Designing a minibinder against an actinomycete carboxymuconolactone decarboxylase-like protein

The target is a carboxymuconolactone decarboxylase-like domain-containing protein from Actinomycetes, possibly a single domain of it. The site is largely helical, with acidic side chains set among hydrophobic ones.

Target sequence: MGADMAKTKNAEQSITGLAQGDPDILETLTRMTEGTLERSGLDEKTFMLVRIAALVASDAAPVSYLANLGIAAETGLNLDQVVGTMVAVAPVVGTARITSAASNMTRAGVLGEKLREADLASAR

Starting binder, 89 residues: SEVSPFGPLTLKARIEPLPDGRSRIVLEIGGIITLSATVSPEEAEEVKEEALRLFREFLRKKPQSPLRAQLRFLRAVFRLMARVIRENQ

The binder lays its second helix along the target from Pro23 to Glu44, while an early loop lies near target Ala73 and Glu74. Every structure and every change in binding described here is computed, and none is measured. Each mutant is built on and compared with the incumbent, the best design so far. Swaps always refer to binder residues.

1. Gly31Lys, Leu67Met and Leu71His together are predicted to diminish binding sharply. In the starting design, Leu67 sits among target Leu37, Glu44, Phe47, Met48 and Thr75, Leu71 rests against target Thr30, Thr33 and Glu34, and Gly31 makes no lasting contact. The mutant cannot be placed reliably. Polar histidine may suit the Leu71 site poorly, but no swap can be blamed individually.

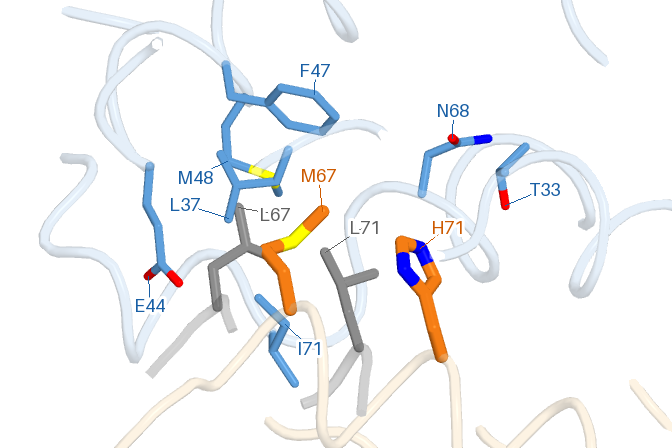
Leu67Met and Leu71His near target Thr33, Leu37, Phe47 and Met48, with old side chains gray, new ones orange and target residues blue. Each close-up shows one of several predicted models, with close polar atoms joined by dashes; the discussion ignores those that don't recur across predictions.

2. Phe78Ile makes the binder far less likely to bind, by the model. The phenylalanine, on the second helix, covers target Leu26 and Glu27, whereas isoleucine yields no dependable complex. A smaller side chain that branches close to the backbone probably cannot replace the ring's broad face.

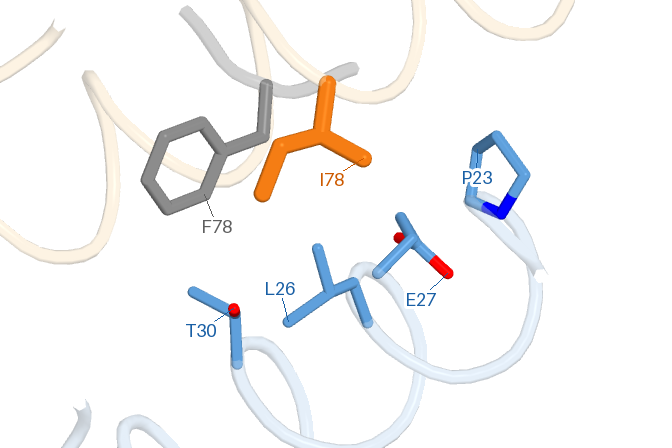
Phe78Ile beside target Pro23, Leu26, Glu27 and Thr30.

3. Leu9Tyr is predicted to boost binding. In the early loop, leucine touches target Glu74 and hydrogen-bonds to it through the backbone, while tyrosine instead bonds to the backbone of target Ala67. The binder shifts, bringing its Phe6 against target Ala108 and Gly109 but giving up some contacts, including that of its Phe58 with target Glu74. Tyrosine's reach and hydroxyl plausibly favor this new seating. The mutant becomes the incumbent.

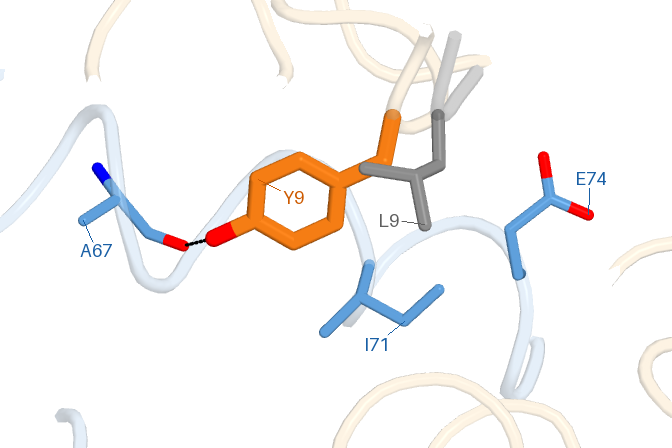
Leu9Tyr with target Ala67, Ile71 and Glu74.

4. With Leu67Tyr, the model rates binding less likely. The ring keeps leucine's contacts with target Leu37, Glu44, Phe47 and Met48, reaches target Leu69 and hydrogen-bonds to the backbone of target Asn68. However, the binder moves: its Phe6 leaves target Leu69 and Gly109, and its Lys12 loses a salt bridge to target Asp119. Those losses may outweigh the local gains.

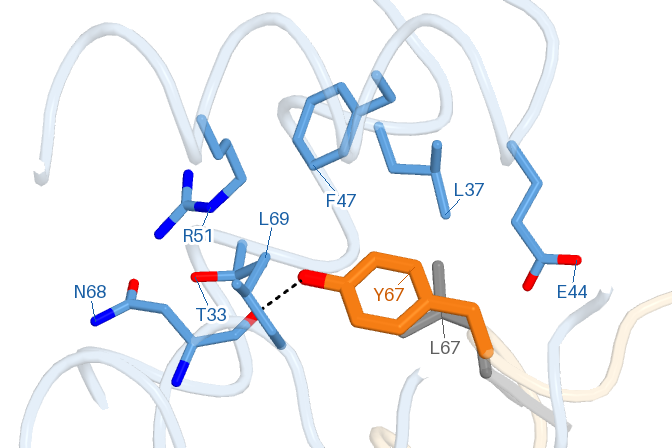
Leu67Tyr among target Leu37, Glu44, Phe47, Asn68 and Leu69.

5. Combining Arg75Leu, Phe78Leu and Arg86Glu is predicted to diminish binding greatly. In the incumbent, Arg75 forms salt bridges with target Glu27 and Glu34, Arg86 pairs with target Asp24, and Phe78 covers target Leu26, Glu27 and Thr30. No trustworthy arrangement emerges for the mutant. Removing positive charge and adding negative charge opposite an acidic helix is a likely cause, though the ring is lost too.

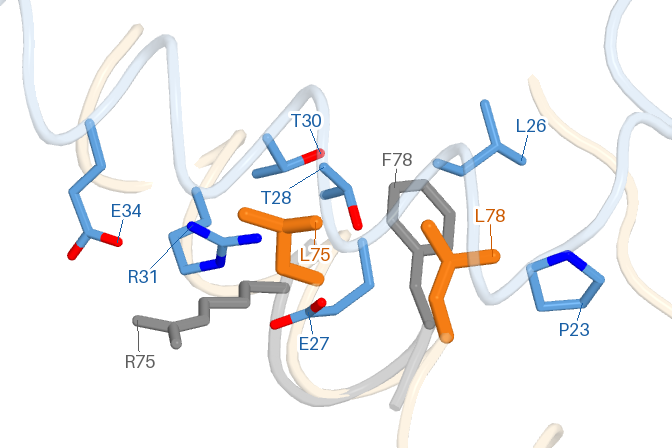
Arg75Leu and Phe78Leu, laid onto the earlier pose, facing target Leu26, Glu27, Thr30 and Glu34.

6. Ile85Leu leaves the design less likely to bind, by the model. Both residues touch target Pro23 from the far end of the second helix. Elsewhere, binder Tyr9 gains contact with target Glu74, while binder Lys62 and Pro66 loosen against target Glu74 and Thr75, respectively. The local contacts do not explain the decline.

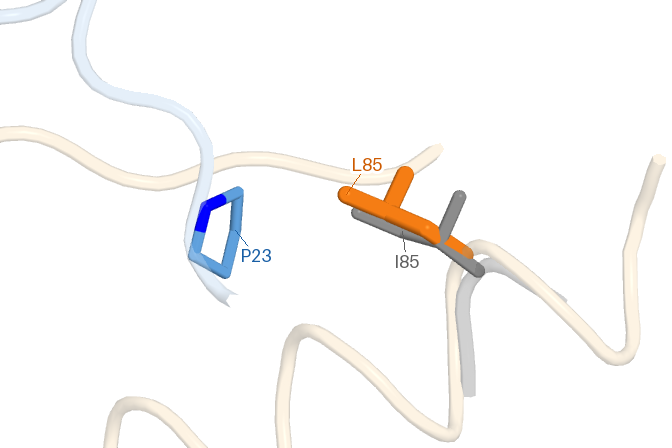
Ile85Leu next to target Pro23.

7. Phe78Leu on its own is predicted to diminish binding. Leucine still meets target Leu26 and Glu27, but trades target Thr30 for Pro23, and binder Ile32 separates from target Ala67. With both aliphatic replacements falling short, this patch appears to prefer a larger, flat ring.

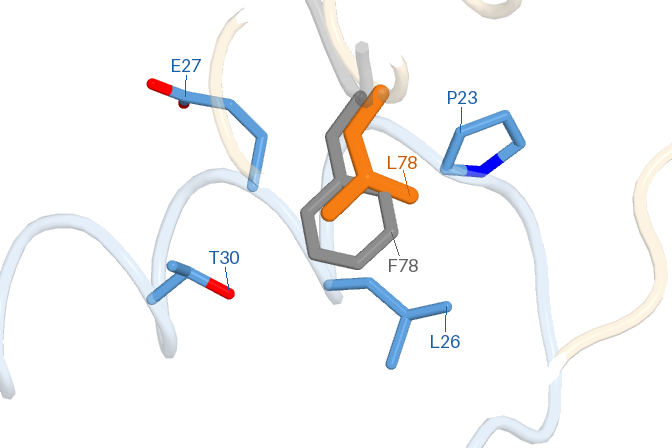
Phe78Leu against target Pro23, Leu26, Glu27 and Thr30.

8. The model finds Leu74Lys more likely to bind. Old and new side chains only graze target Thr30. The gains lie elsewhere, as binder Phe6, Leu35 and Leu67 meet target Gly70, Pro23 and Ile71, respectively. Positive charge may suit the acidic surroundings, but no new salt bridge appears, so the cause is uncertain. Lys74 is carried forward.

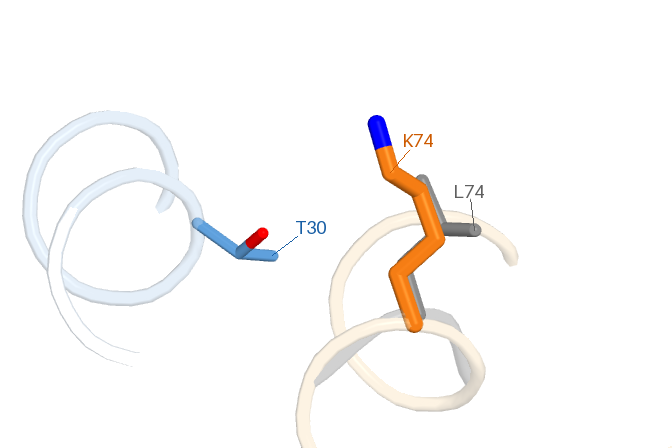
Leu74Lys near target Thr30.

9. Leu71Pro is predicted to diminish binding severely. Leucine lies against target Thr30, Thr33 and Glu34, and with proline the model cannot settle on a complex. Proline is shorter and lacks the backbone amide hydrogen that a helix needs, so it probably both removes packing and distorts the main binding helix.

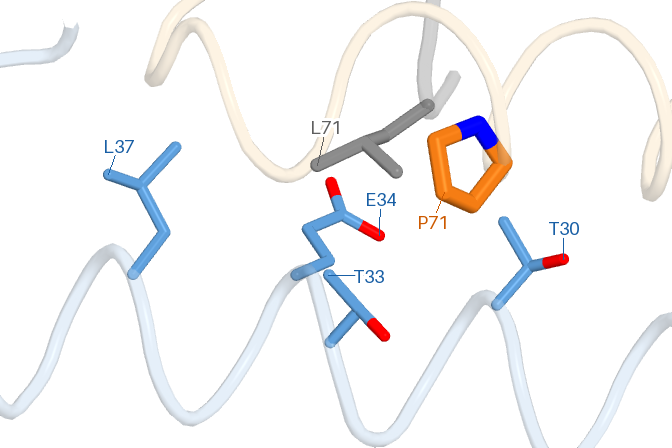
Leu71Pro, laid onto the earlier pose, by target Thr30, Thr33, Glu34 and Leu37.

10. Leu67Trp is much less likely to bind, by the model. Tryptophan retains leucine's neighbors and extends to target Arg51, but the binder shifts and its Phe6 loses target Gly70 and Gly109. The double ring may be too bulky to fit without displacing the rest of the interface.

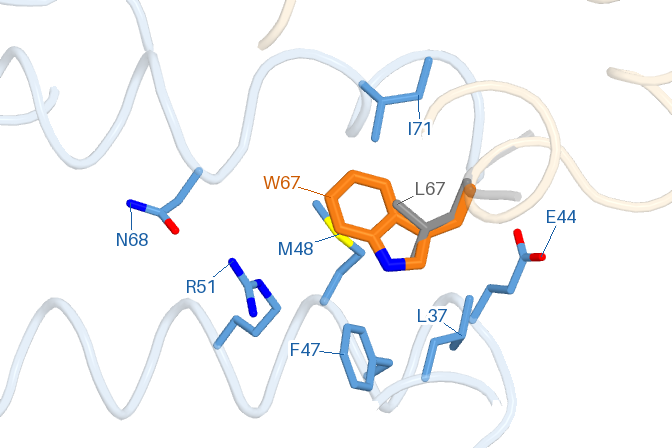
Leu67Trp amid target Leu37, Phe47, Met48, Arg51 and Ile71.

11. Thr34Gln leaves predicted binding about the same. On the third strand, threonine brushes target Gln20, while glutamine makes a backbone-to-backbone hydrogen bond with target Ala19. That bond needs no particular side chain and brings no evident benefit, so Thr34 stays.

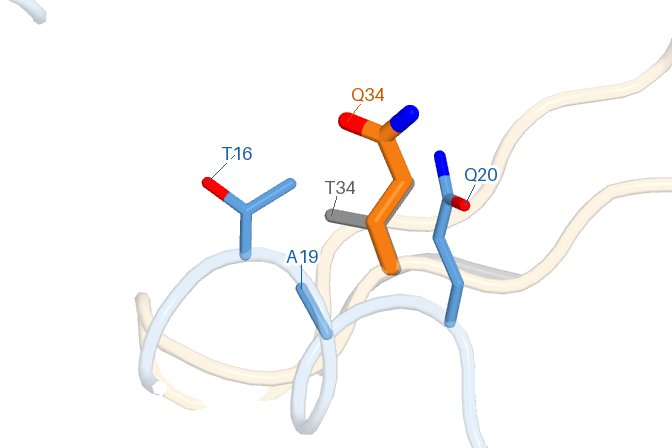
Thr34Gln alongside target Thr16, Ala19 and Gln20.

12. Ser36Thr, Leu59Glu and Leu67Tyr are together predicted to boost binding. Position 36, on the third strand, and position 59, on the first helix, make no lasting target contact before or after. Tyr67 keeps leucine's contacts with target Leu37, Glu44, Phe47, Met48 and Ile71. The binder resettles, with its Pro5 touching target Leu69 and bonding backbone to backbone with target Ala73, and its Phe6 moving from target Leu66, Leu69 and Gly70 to Ala72.

Leu67Tyr fared worse in mutant 4, which lacked both companion swaps and Lys74. Its effect may therefore depend on context, and no single swap earns the credit. All three enter the incumbent.

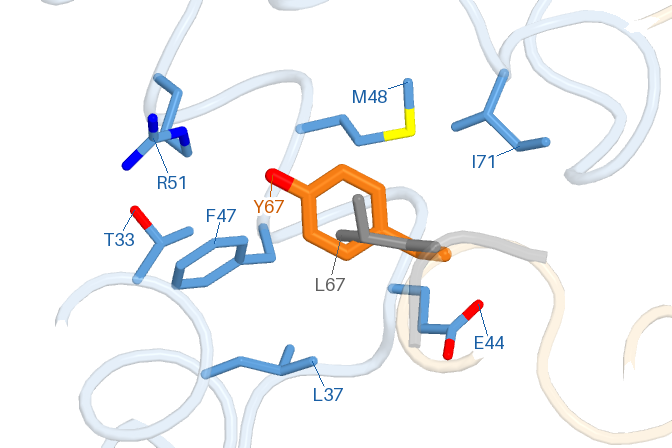
Leu67Tyr surrounded by target Leu37, Glu44, Phe47, Met48 and Ile71.

13. The reversion Tyr9Leu is predicted to diminish binding. Tyrosine now rests on target Gly70 and Ile71, which leucine hardly reaches. Binder Pro5 also loses its hold on target Leu69 and Ala73, and binder Phe6 leaves target Leu77. As in mutant 3, tyrosine is preferred, perhaps because its ring can lie flat where glycine leaves the target helix exposed.

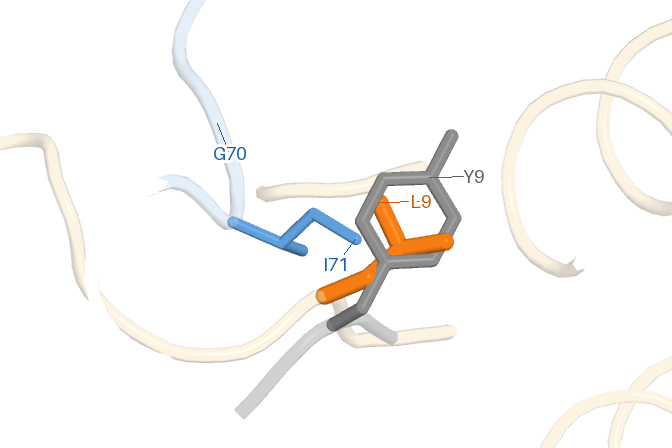
Tyr9Leu over target Gly70 and Ile71.

14. Pro5Tyr is about as likely to bind as the incumbent, by the model. Proline contacts target Leu66, Leu69 and Val110 and bonds to the Ala73 backbone. Tyrosine keeps only Val110 and adds target Glu113, while binder Phe6 takes over the Leu69 contact. The exchange seems to balance, and Pro5 remains.

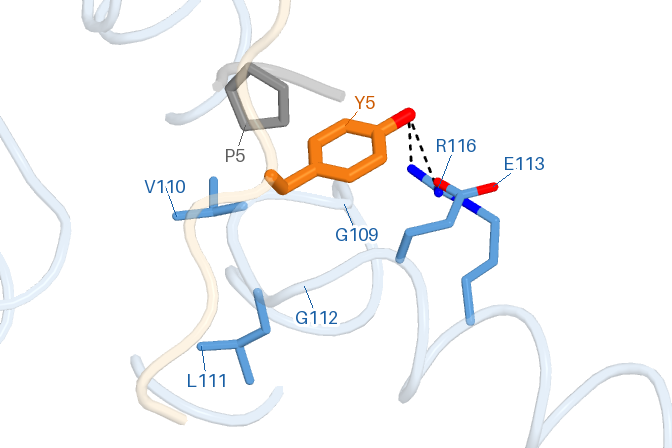
Pro5Tyr, with the old binder laid onto the new pose, near target Val110, Glu113 and Arg116.

15. For Tyr9His, Ser65Ala and Ala82Lys together, the model rates binding less likely. Lys82 keeps alanine's contact with target Pro23 and adds salt bridges to target Asp24 and Glu27, while position 65 skims target Glu44 either way. Histidine, however, scarcely touches target Gly70 and Ile71, and the binder shifts, pulling its Pro5 from target Leu69 and Ala73. The resemblance to mutant 13 points toward the loss of Tyr9, though that swap is not isolated here.

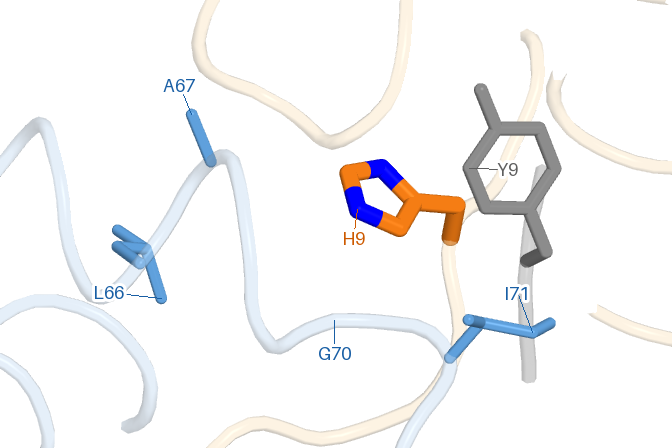
Tyr9His near target Leu66, Ala67, Gly70 and Ile71.

16. Tyr67Met, Arg72Ile and Ala82Gln are jointly predicted to diminish binding steeply. Methionine keeps tyrosine's neighbors and adds target Thr75, but the backbone hydrogen bond to target Glu44 disappears. Isoleucine cannot maintain arginine's salt bridge to target Glu34. Gln82 gains a hydrogen bond to target Asp24, while binder Pro5 and Phe6 lose contacts. The broken polar links may contribute, but their shares cannot be separated.

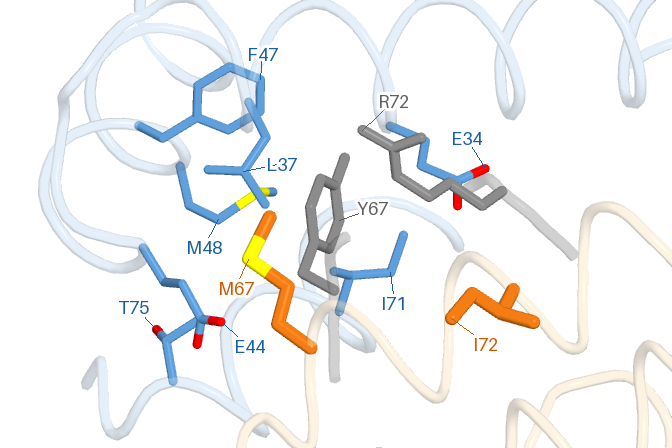
Tyr67Met and Arg72Ile facing target Glu34, Leu37, Glu44, Phe47 and Met48.

The best design overall is mutant 12, carrying Leu9Tyr, Ser36Thr, Leu59Glu, Leu67Tyr and Leu74Lys. By the model, it is far more likely to bind than the starting design, and its interface is predicted with confidence.

Final binder: SEVSPFGPYTLKARIEPLPDGRSRIVLEIGGIITLTATVSPEEAEEVKEEALRLFREFERKKPQSPYRAQLRFKRAVFRLMARVIRENQ

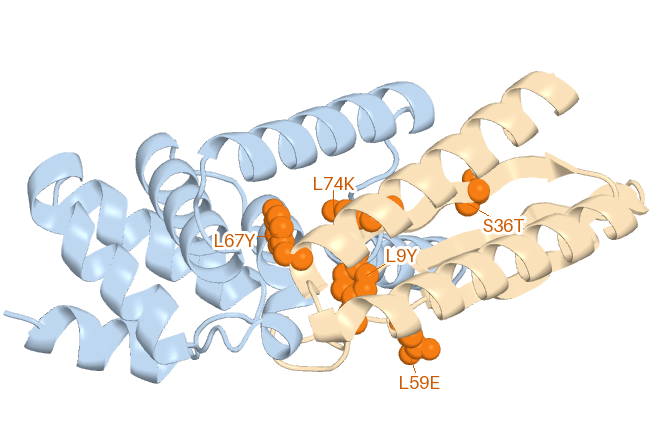
The whole final complex, with the target pale blue, the binder pale orange and side chains that differ from the start as orange spheres.

The predictions favor an unbroken binder helix with hydrophobic anchors flanked by positive charge. Position 67 fills the pocket lined by target Leu37, Phe47 and Met48 with leucine or, in a suitable background, tyrosine. Leu71 lies against target Thr30 and Thr33, Phe78 supplies a ring over target Pro23, Leu26 and Glu27, and isoleucine is preferred to leucine at 85. Binder Arg72, Arg75 and Arg86 pair with the acidic stripe of target Glu34, Glu27 and Asp24, although none is tested alone. Lysine is favored over leucine at 74. In the early loop, the model prefers Tyr9 over target Gly70 and Ile71, while position 5 accepts proline or tyrosine.

The predictions argue against proline at 71, tryptophan at 67, smaller aliphatic residues at 78 and, more tentatively, removing the arginines. They also caution against judging a swap by its own new contacts, since local gains often come with a loosened early loop and weaker predicted binding.